Designing an antibody Fv against a STAS domain-containing protein

A surface that mixes charged and greasy side chains is awkward to bind, because covering the hydrocarbon also takes water away from nearby polar groups. This site on a STAS domain-containing protein from Pseudomonadota posed that problem, with lysines and leucines sharing its helices beside a loop carrying proline and glycine. All structures and binding outcomes described here were computed rather than measured.

The target sequence: MAIKITEQSDTLTHISIADEMTIYTVLEQKNELLAQLKPGQQLQLDLSAVPEIDSAGMQLLIHLKKKAKQLDNEFSLTNHSQTVVEVIGLFNLTSFFGDPIVITADRSAS

The starting Fv: VH: QVQLKESGPGLVAPSQSLSITCTVSGFSLTDYAVNWIRQPPGKGLEWLGMIWSDGDTNYNSALKSRLSITKDNSKSQVFLKMNSLQTDDTARYYCARTLGPKKPIGGFEYWGQGTLVTVSA VL: DIQMTQTTSSLSASLGDRVTISCRASHDIDDNLNWYQQKPDGTLKLLIYYEEILNSGVPSRFSGSGSGTDYSLTISNLEQEDVATYFCQQLYNGRATFGGGTKLEIK

The predicted pose of the binder on its target:
Amino acid sequence: MAIKITEQSDTLTHISIADEMTIYTVLEQKNELLAQLKPGQQLQLDLSAVPEIDSAGMQLLIHLKKKAKQLDNEFSLTNHSQTVVEVIGLFNLTSFFGDPIVITADRSAS
Amino acid sequence: QVQLKESGPGLVAPSQSLSITCTVSGFSLTDYAVNWIRQPPGKGLEWLGMIWSDGDTNYNSALKSRLSITKDNSKSQVFLKMNSLQTDDTARYYCARTLGPKKPIGGFEYWGQGTLVTVSA
Amino acid sequence: DIQMTQTTSSLSASLGDRVTISCRASHDIDDNLNWYQQKPDGTLKLLIYYEEILNSGVPSRFSGSGSGTDYSLTISNLEQEDVATYFCQQLYNGRATFGGGTKLEIK
């Protein structure tokens, strides 16, 4: 439910995550997301609906990025919630992920 | 549907050469690496070598001097040649395709049924 | 070439058991470790690639773990169809080496 494949082809899988990414959720999330790392393909995670991420969630994203590199899978984070942007910055990992950070602001923040 | 099928001589005399053909379907040899593996009766698996999608080859170091792997992309065939056969070269010989395209990553997803080659004096 | 060792050649277990099969590499293989199942009829199937990733269609009762030189395959809730020989394999920089295999039988 909280992890949805929103687009899938022979070369690309796009996933939306609509749940926290924390010590309480990452074991199940890891199993589901690893199954989508296909050698030589592309995996995109939309994190715009992730309300909270802790160090375990960040470790999962780091793990996925490292596995993807070894599998020649182009792994990217496509949209980030405000919380995810702040935690990535706090852990000084913006360049490690290398993705354009698109902040999905609520309407009051414009 | 991805398939691989080995075709070999069955029986070969010692000191002669082995030639086996792997015929593939359901994918292009320009897109995937193909590997050769053998299994002596009652024993484990031994990797022999591979041919990459671009035609480069790698061989098991212990067997390198006796092995040649080539292919014909237009016929969808991969060829194994092994020289100077001895009785301990008796085995079932398999060809297998990697999971990932182009680079040989992700393990061997598809296997042929294998062909038995007996080397007998 | 990198050597792969499976010290247990044969393992006997009961239906429903959890079993673990070990594999050791002679050098650090950076998680480039795959697991295969060979059924008694000789059929070979890729179970796990790159240390922990289940191949399509593989039941979730199979799992892989390890790092560096030490790796394991775990089968939880053992079923009759799991009677097979299990091989580990490194595949790194276009070269491969198999372990000697571990035969799993049901008591």

Binder residues carry H: or L: for the heavy or light chain, and residues without a prefix belong to the target. Numbering runs sequentially along each chain and follows no antibody scheme. Each variant was made from the best design so far, called the baseline, and compared with it.

The first variant was L:Tyr49Trp. The original framework tyrosine hydrogen-bonded to the backbone of Leu37 and rested against Pro39 and Leu71. Predicted affinity fell sharply. No reliable bound pose emerged, so the explanation is an inference: tryptophan is bulkier and cannot put a hydrogen-bond donor where tyrosine holds its hydroxyl.

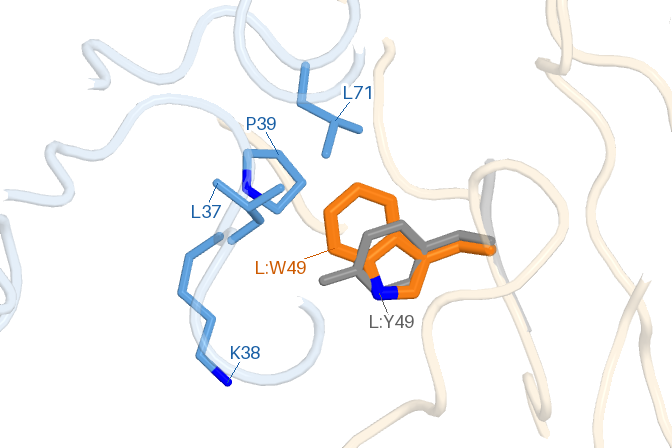
L:Tyr49Trp laid onto the baseline pose near Leu37, Lys38, Pro39 and Leu71, with the old side chain gray, the new one orange and target residues blue. Dashes in these pictures mark polar contacts in a single prediction; a bond that most other predictions lack is treated as absent in the text.

L:Tyr49Phe kept the ring that lay on Pro39 and Leu71 and removed the hydroxyl that reached Leu37. This variant underperformed badly in silico and could not be placed on the target with confidence. Since the two residues differ by a single oxygen, the hydrogen bond to the target backbone was probably an important anchor.

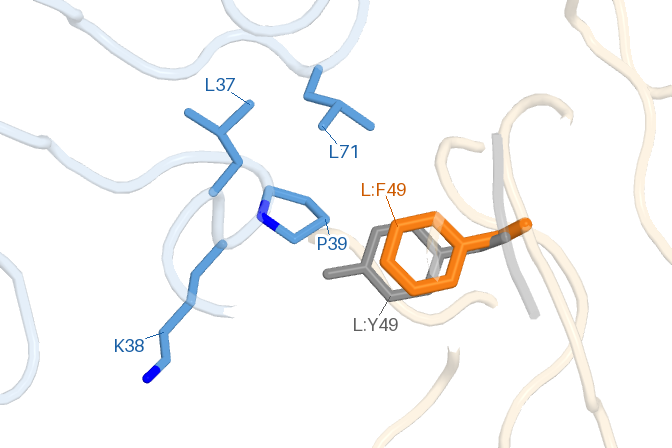
L:Tyr49Phe with target residues Leu37, Lys38, Pro39 and Leu71.

In CDR-L1, L:Asp30Glu lengthened an acidic side chain that only grazed Gln70. Predicted affinity was essentially unchanged, and the baseline stayed. The glutamate found no consistent partner, which suggests that its extra reach led mostly into solvent.

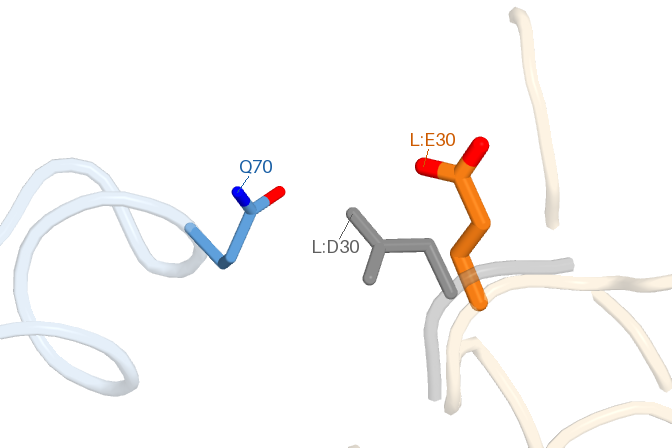
L:Asp30Glu beside target Gln70.

L:Tyr49Ile put a branched aliphatic residue in place of the tyrosine that contacted Leu37, Pro39 and Leu71. It underperformed the baseline in silico. The isoleucine made no bond to Leu37 and only brushed the other two residues, again pointing to a need for tyrosine's hydroxyl and reach. The contacts did not explain why it cost less than the aromatic replacements.

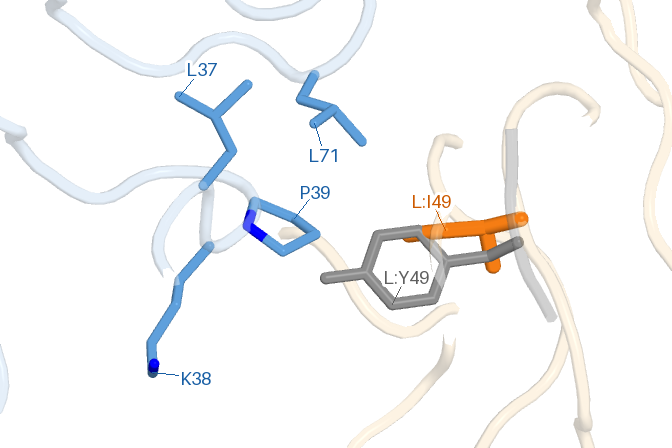
L:Tyr49Ile with target residues Leu37, Lys38, Pro39 and Leu71.

L:Asp31Asn neutralized a CDR-L1 aspartate that formed a salt bridge with Lys67. The variant ran level with the baseline in silico and was not kept. Asparagine made only marginal contact with the lysine. The bridge was probably dispensable because L:Glu51 and L:Glu52 also paired with Lys67.

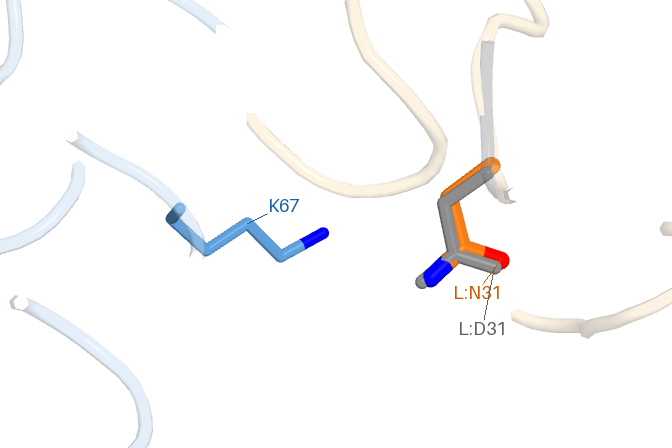
L:Asp31Asn beside target Lys67.

In CDR-H3, H:Gly106Gln added a side chain where glycine had lightly touched Pro39. Predicted affinity fell. The glutamine settled against Pro39 and Leu71, and H:Pro104 gained contact with Asp72, but H:Ile105 lost its own packing against Pro39 and Leu71. A polar side chain had apparently displaced a hydrophobic one from a nonpolar patch, likely a poor trade.

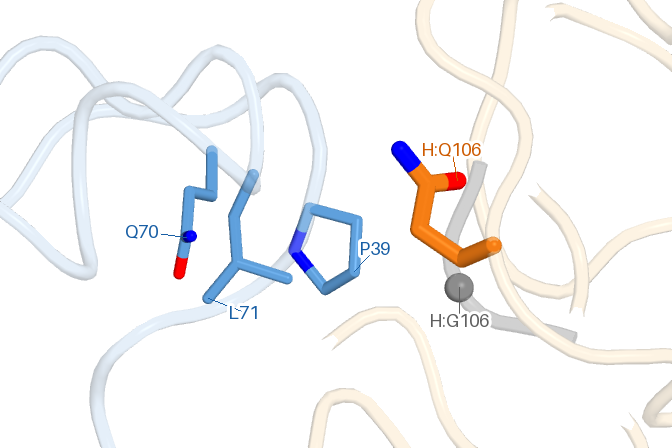
H:Gly106Gln with target residues Pro39, Gln70 and Leu71.

H:Lys103Ile replaced a CDR-H3 lysine that made only glancing contact with Asp72. The result was a large fall in predicted affinity, with no dependable pose. So faint a contact does not readily account for that. The lysine may have supplied longer-range attraction to the aspartate, or a beta-branched hydrophobic residue may have altered the loop's shape.

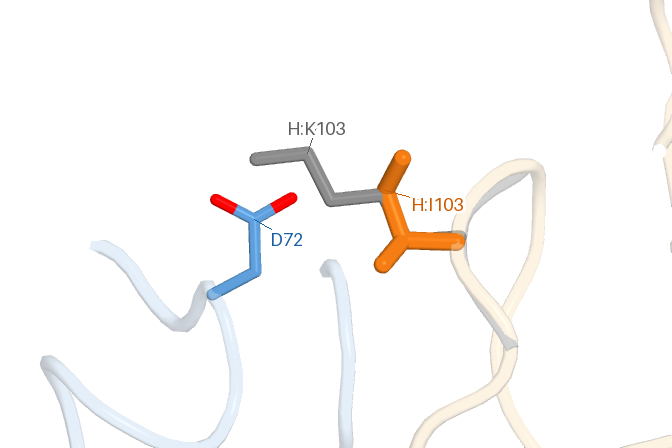
H:Lys103Ile laid onto the baseline pose beside target Asp72.

L:Ile53Trp enlarged the CDR-L2 residue that leaned on Leu34. In silico, it underperformed by a wide margin, and its binding mode was left uncertain. An indole may simply have been too large to sit against this helix without disturbing the neighboring contacts.

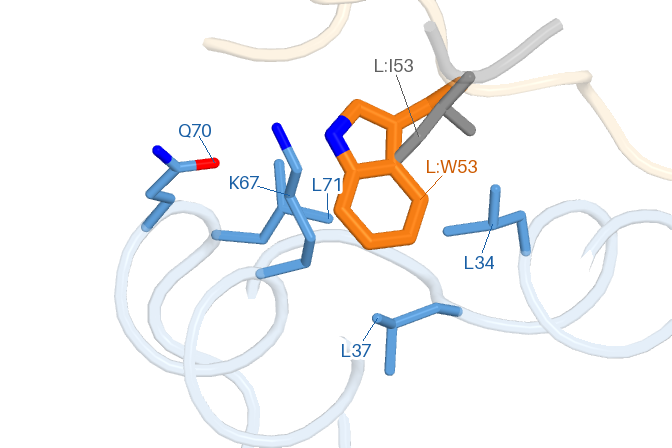
L:Ile53Trp with target residues Leu34, Leu37, Lys67, Gln70 and Leu71.

H:Gly100Glu introduced an acid at a CDR-H3 glycine that just skimmed Pro39. Predicted affinity dropped steeply, and no convincing complex was found. Glycine takes little room and permits backbone angles that other residues resist, so the loop may have depended on either property.

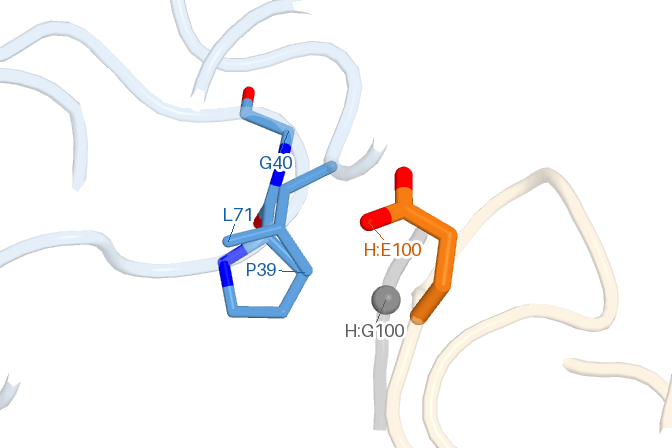
H:Gly100Glu with target residues Pro39, Gly40 and Leu71.

L:Tyr50Ile changed a CDR-L2 residue that lay against Lys67, Gln70 and Leu71 while its backbone hydrogen-bonded to Lys67. This variant outperformed the starting design in silico and became the baseline. Isoleucine preserved all of those contacts, and the backbone of L:Asp30 gained a hydrogen bond to Gln70. The ring was evidently unnecessary, and a smaller side chain may have let CDR-L1 settle closer to the helix.

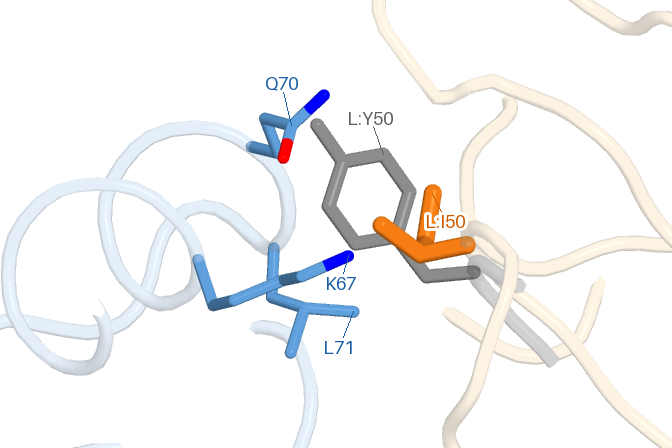
L:Tyr50Ile with target residues Lys67, Gln70 and Leu71.

With L:Ile50 carried forward, H:Gly100Lys placed a long, positive side chain at the glycine bordering Pro39. Predicted affinity fell. The lysine hydrogen-bonded to Asn73 and to the backbones of Leu71 and Asp72, and it packed against the latter two residues. Elsewhere, however, H:Pro101 lost contact with Gly40, L:Ile50 stopped packing against Lys67, and L:Ile53 came away from Leu34. Making room for the lysine seems to have shifted the wider interface. Both charges had now done poorly here, which suggests that the trouble lay in giving up glycine.

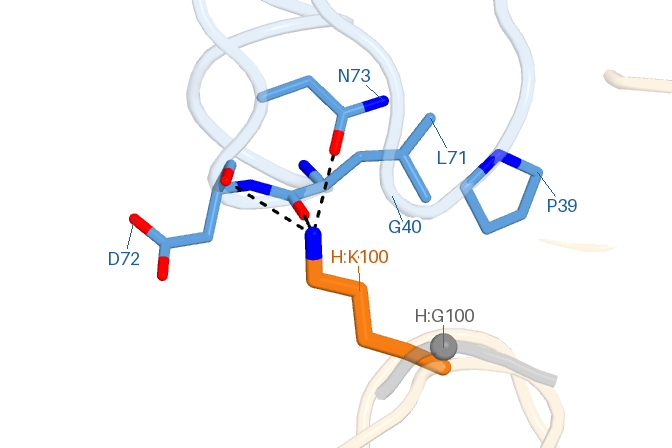
H:Gly100Lys with target residues Pro39, Gly40, Leu71, Asp72 and Asn73.

L:Asp31Gly removed the CDR-L1 side chain that bridged to Lys67. Predicted affinity held about steady, and the mutation was not adopted. The glycine had only a faint contact with Gln70. Together with the asparagine result, this implied that the salt bridge contributed little on balance.

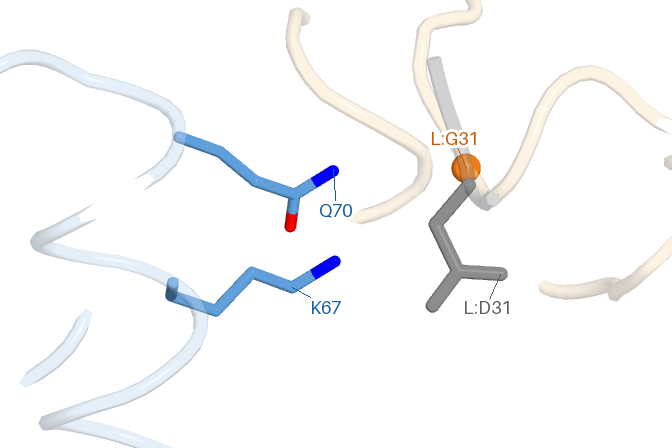
L:Asp31Gly with target residues Lys67 and Gln70.

L:Glu52Asp shortened a CDR-L2 glutamate that formed salt bridges with Lys30 and Lys67, hydrogen-bonded to His63, and packed against Leu34 and Lys67. The two designs performed about equally in silico, so glutamate stayed. Aspartate retained the bridges and the hydrogen bond but gave up the packing, while L:Ile53 picked up contact with Lys67. Length seemed negotiable as long as the carboxylate reached its partners.

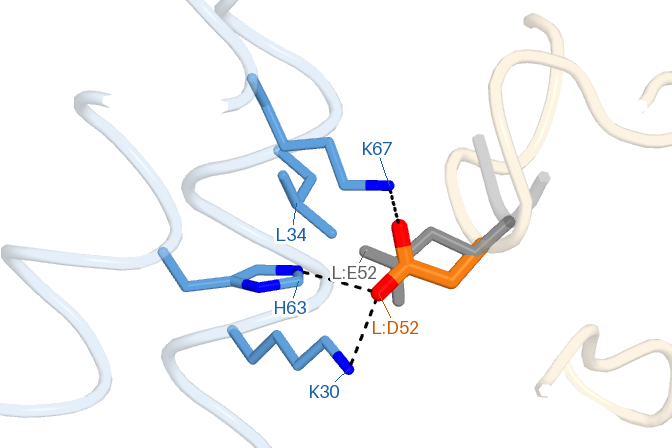
L:Glu52Asp with target residues Lys30, Leu34, His63 and Lys67.

L:Glu52Gln kept the length of that same glutamate but removed the charge it presented to Lys30 and Lys67. This variant underperformed in silico. Glutamine still hydrogen-bonded to Lys30 and His63 and lay against Leu34 and Lys67, but the salt bridges were gone. Set beside the aspartate result, this suggests that charge mattered more than packing between the two lysines. Unlike Lys67, Lys30 had no other acidic partner in the baseline.

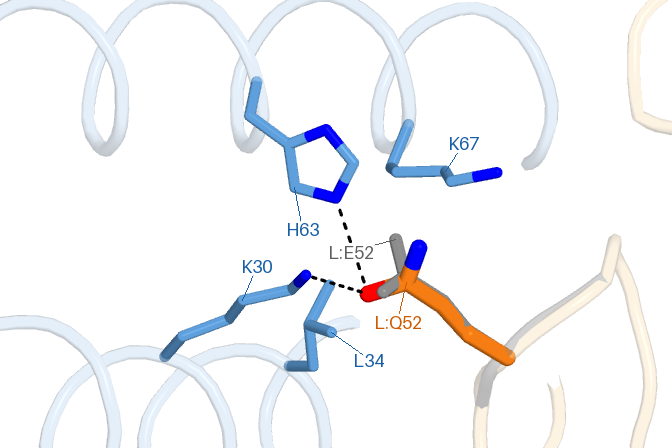
L:Glu52Gln with target residues Lys30, Leu34, His63 and Lys67, the baseline binder being laid onto the variant's pose.

L:Ile50Gln put a polar amide where isoleucine packed against Lys67, Gln70 and Leu71 and made a backbone hydrogen bond to Lys67. Predicted affinity rose, and this became the baseline. Glutamine no longer packed against Lys67, but it kept the backbone bond and the other packing and added a hydrogen bond to Gln70. L:Asp30 also gained a further hydrogen bond to Gln70. The likely advantage was that glutamine's methylenes could still cover Leu71 while its amide satisfied a polar neighbor.

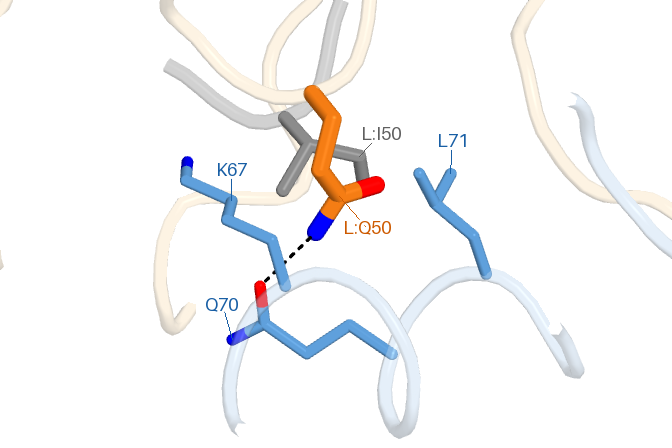
L:Ile50Gln with target residues Lys67, Gln70 and Leu71.

That variant was the best design overall: VH: QVQLKESGPGLVAPSQSLSITCTVSGFSLTDYAVNWIRQPPGKGLEWLGMIWSDGDTNYNSALKSRLSITKDNSKSQVFLKMNSLQTDDTARYYCARTLGPKKPIGGFEYWGQGTLVTVSA VL: DIQMTQTTSSLSASLGDRVTISCRASHDIDDNLNWYQQKPDGTLKLLIYQEEILNSGVPSRFSGSGSGTDYSLTISNLEQEDVATYFCQQLYNGRATFGGGTKLEIK

It differed from the start only by L:Tyr50Gln, reached by way of isoleucine, yet it far outperformed the starting Fv in silico. Its interface was predicted with moderate confidence. In that model H:Lys103 formed a salt bridge with Asp72, which fits the idea that its charge was useful.

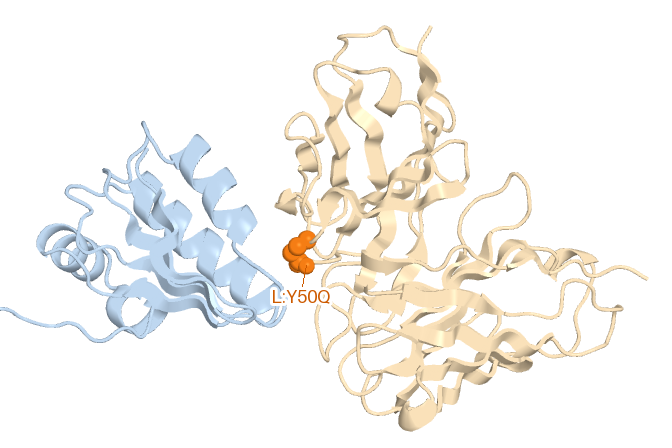
The whole final complex, with the target pale blue, the binder pale orange and the side chain changed by L:Tyr50Gln as orange spheres.

For this target, the predictions favored tyrosine at L:49, with its hydroxyl on the Leu37 backbone and its ring over Pro39 and Leu71, and a carboxylate of either length at L:52 between Lys30 and Lys67. At L:50 they preferred glutamine, which could both pack and hydrogen-bond at Gln70, over isoleucine, and isoleucine over tyrosine. They also favored keeping the compact hydrophobic L:Ile53 against Leu34 and the positive H:Lys103 near Asp72. L:Glu51, H:Leu99, H:Pro101 and H:Ile105 contributed contacts but were never mutated, while L:30 and L:31 tolerated the changes tried. The predictions argued against replacing L:Tyr49, neutralizing L:52, putting a large aromatic at L:53, making H:103 hydrophobic, or adding long side chains at H:Gly100 and H:Gly106, where any new contacts came at the expense of existing ones.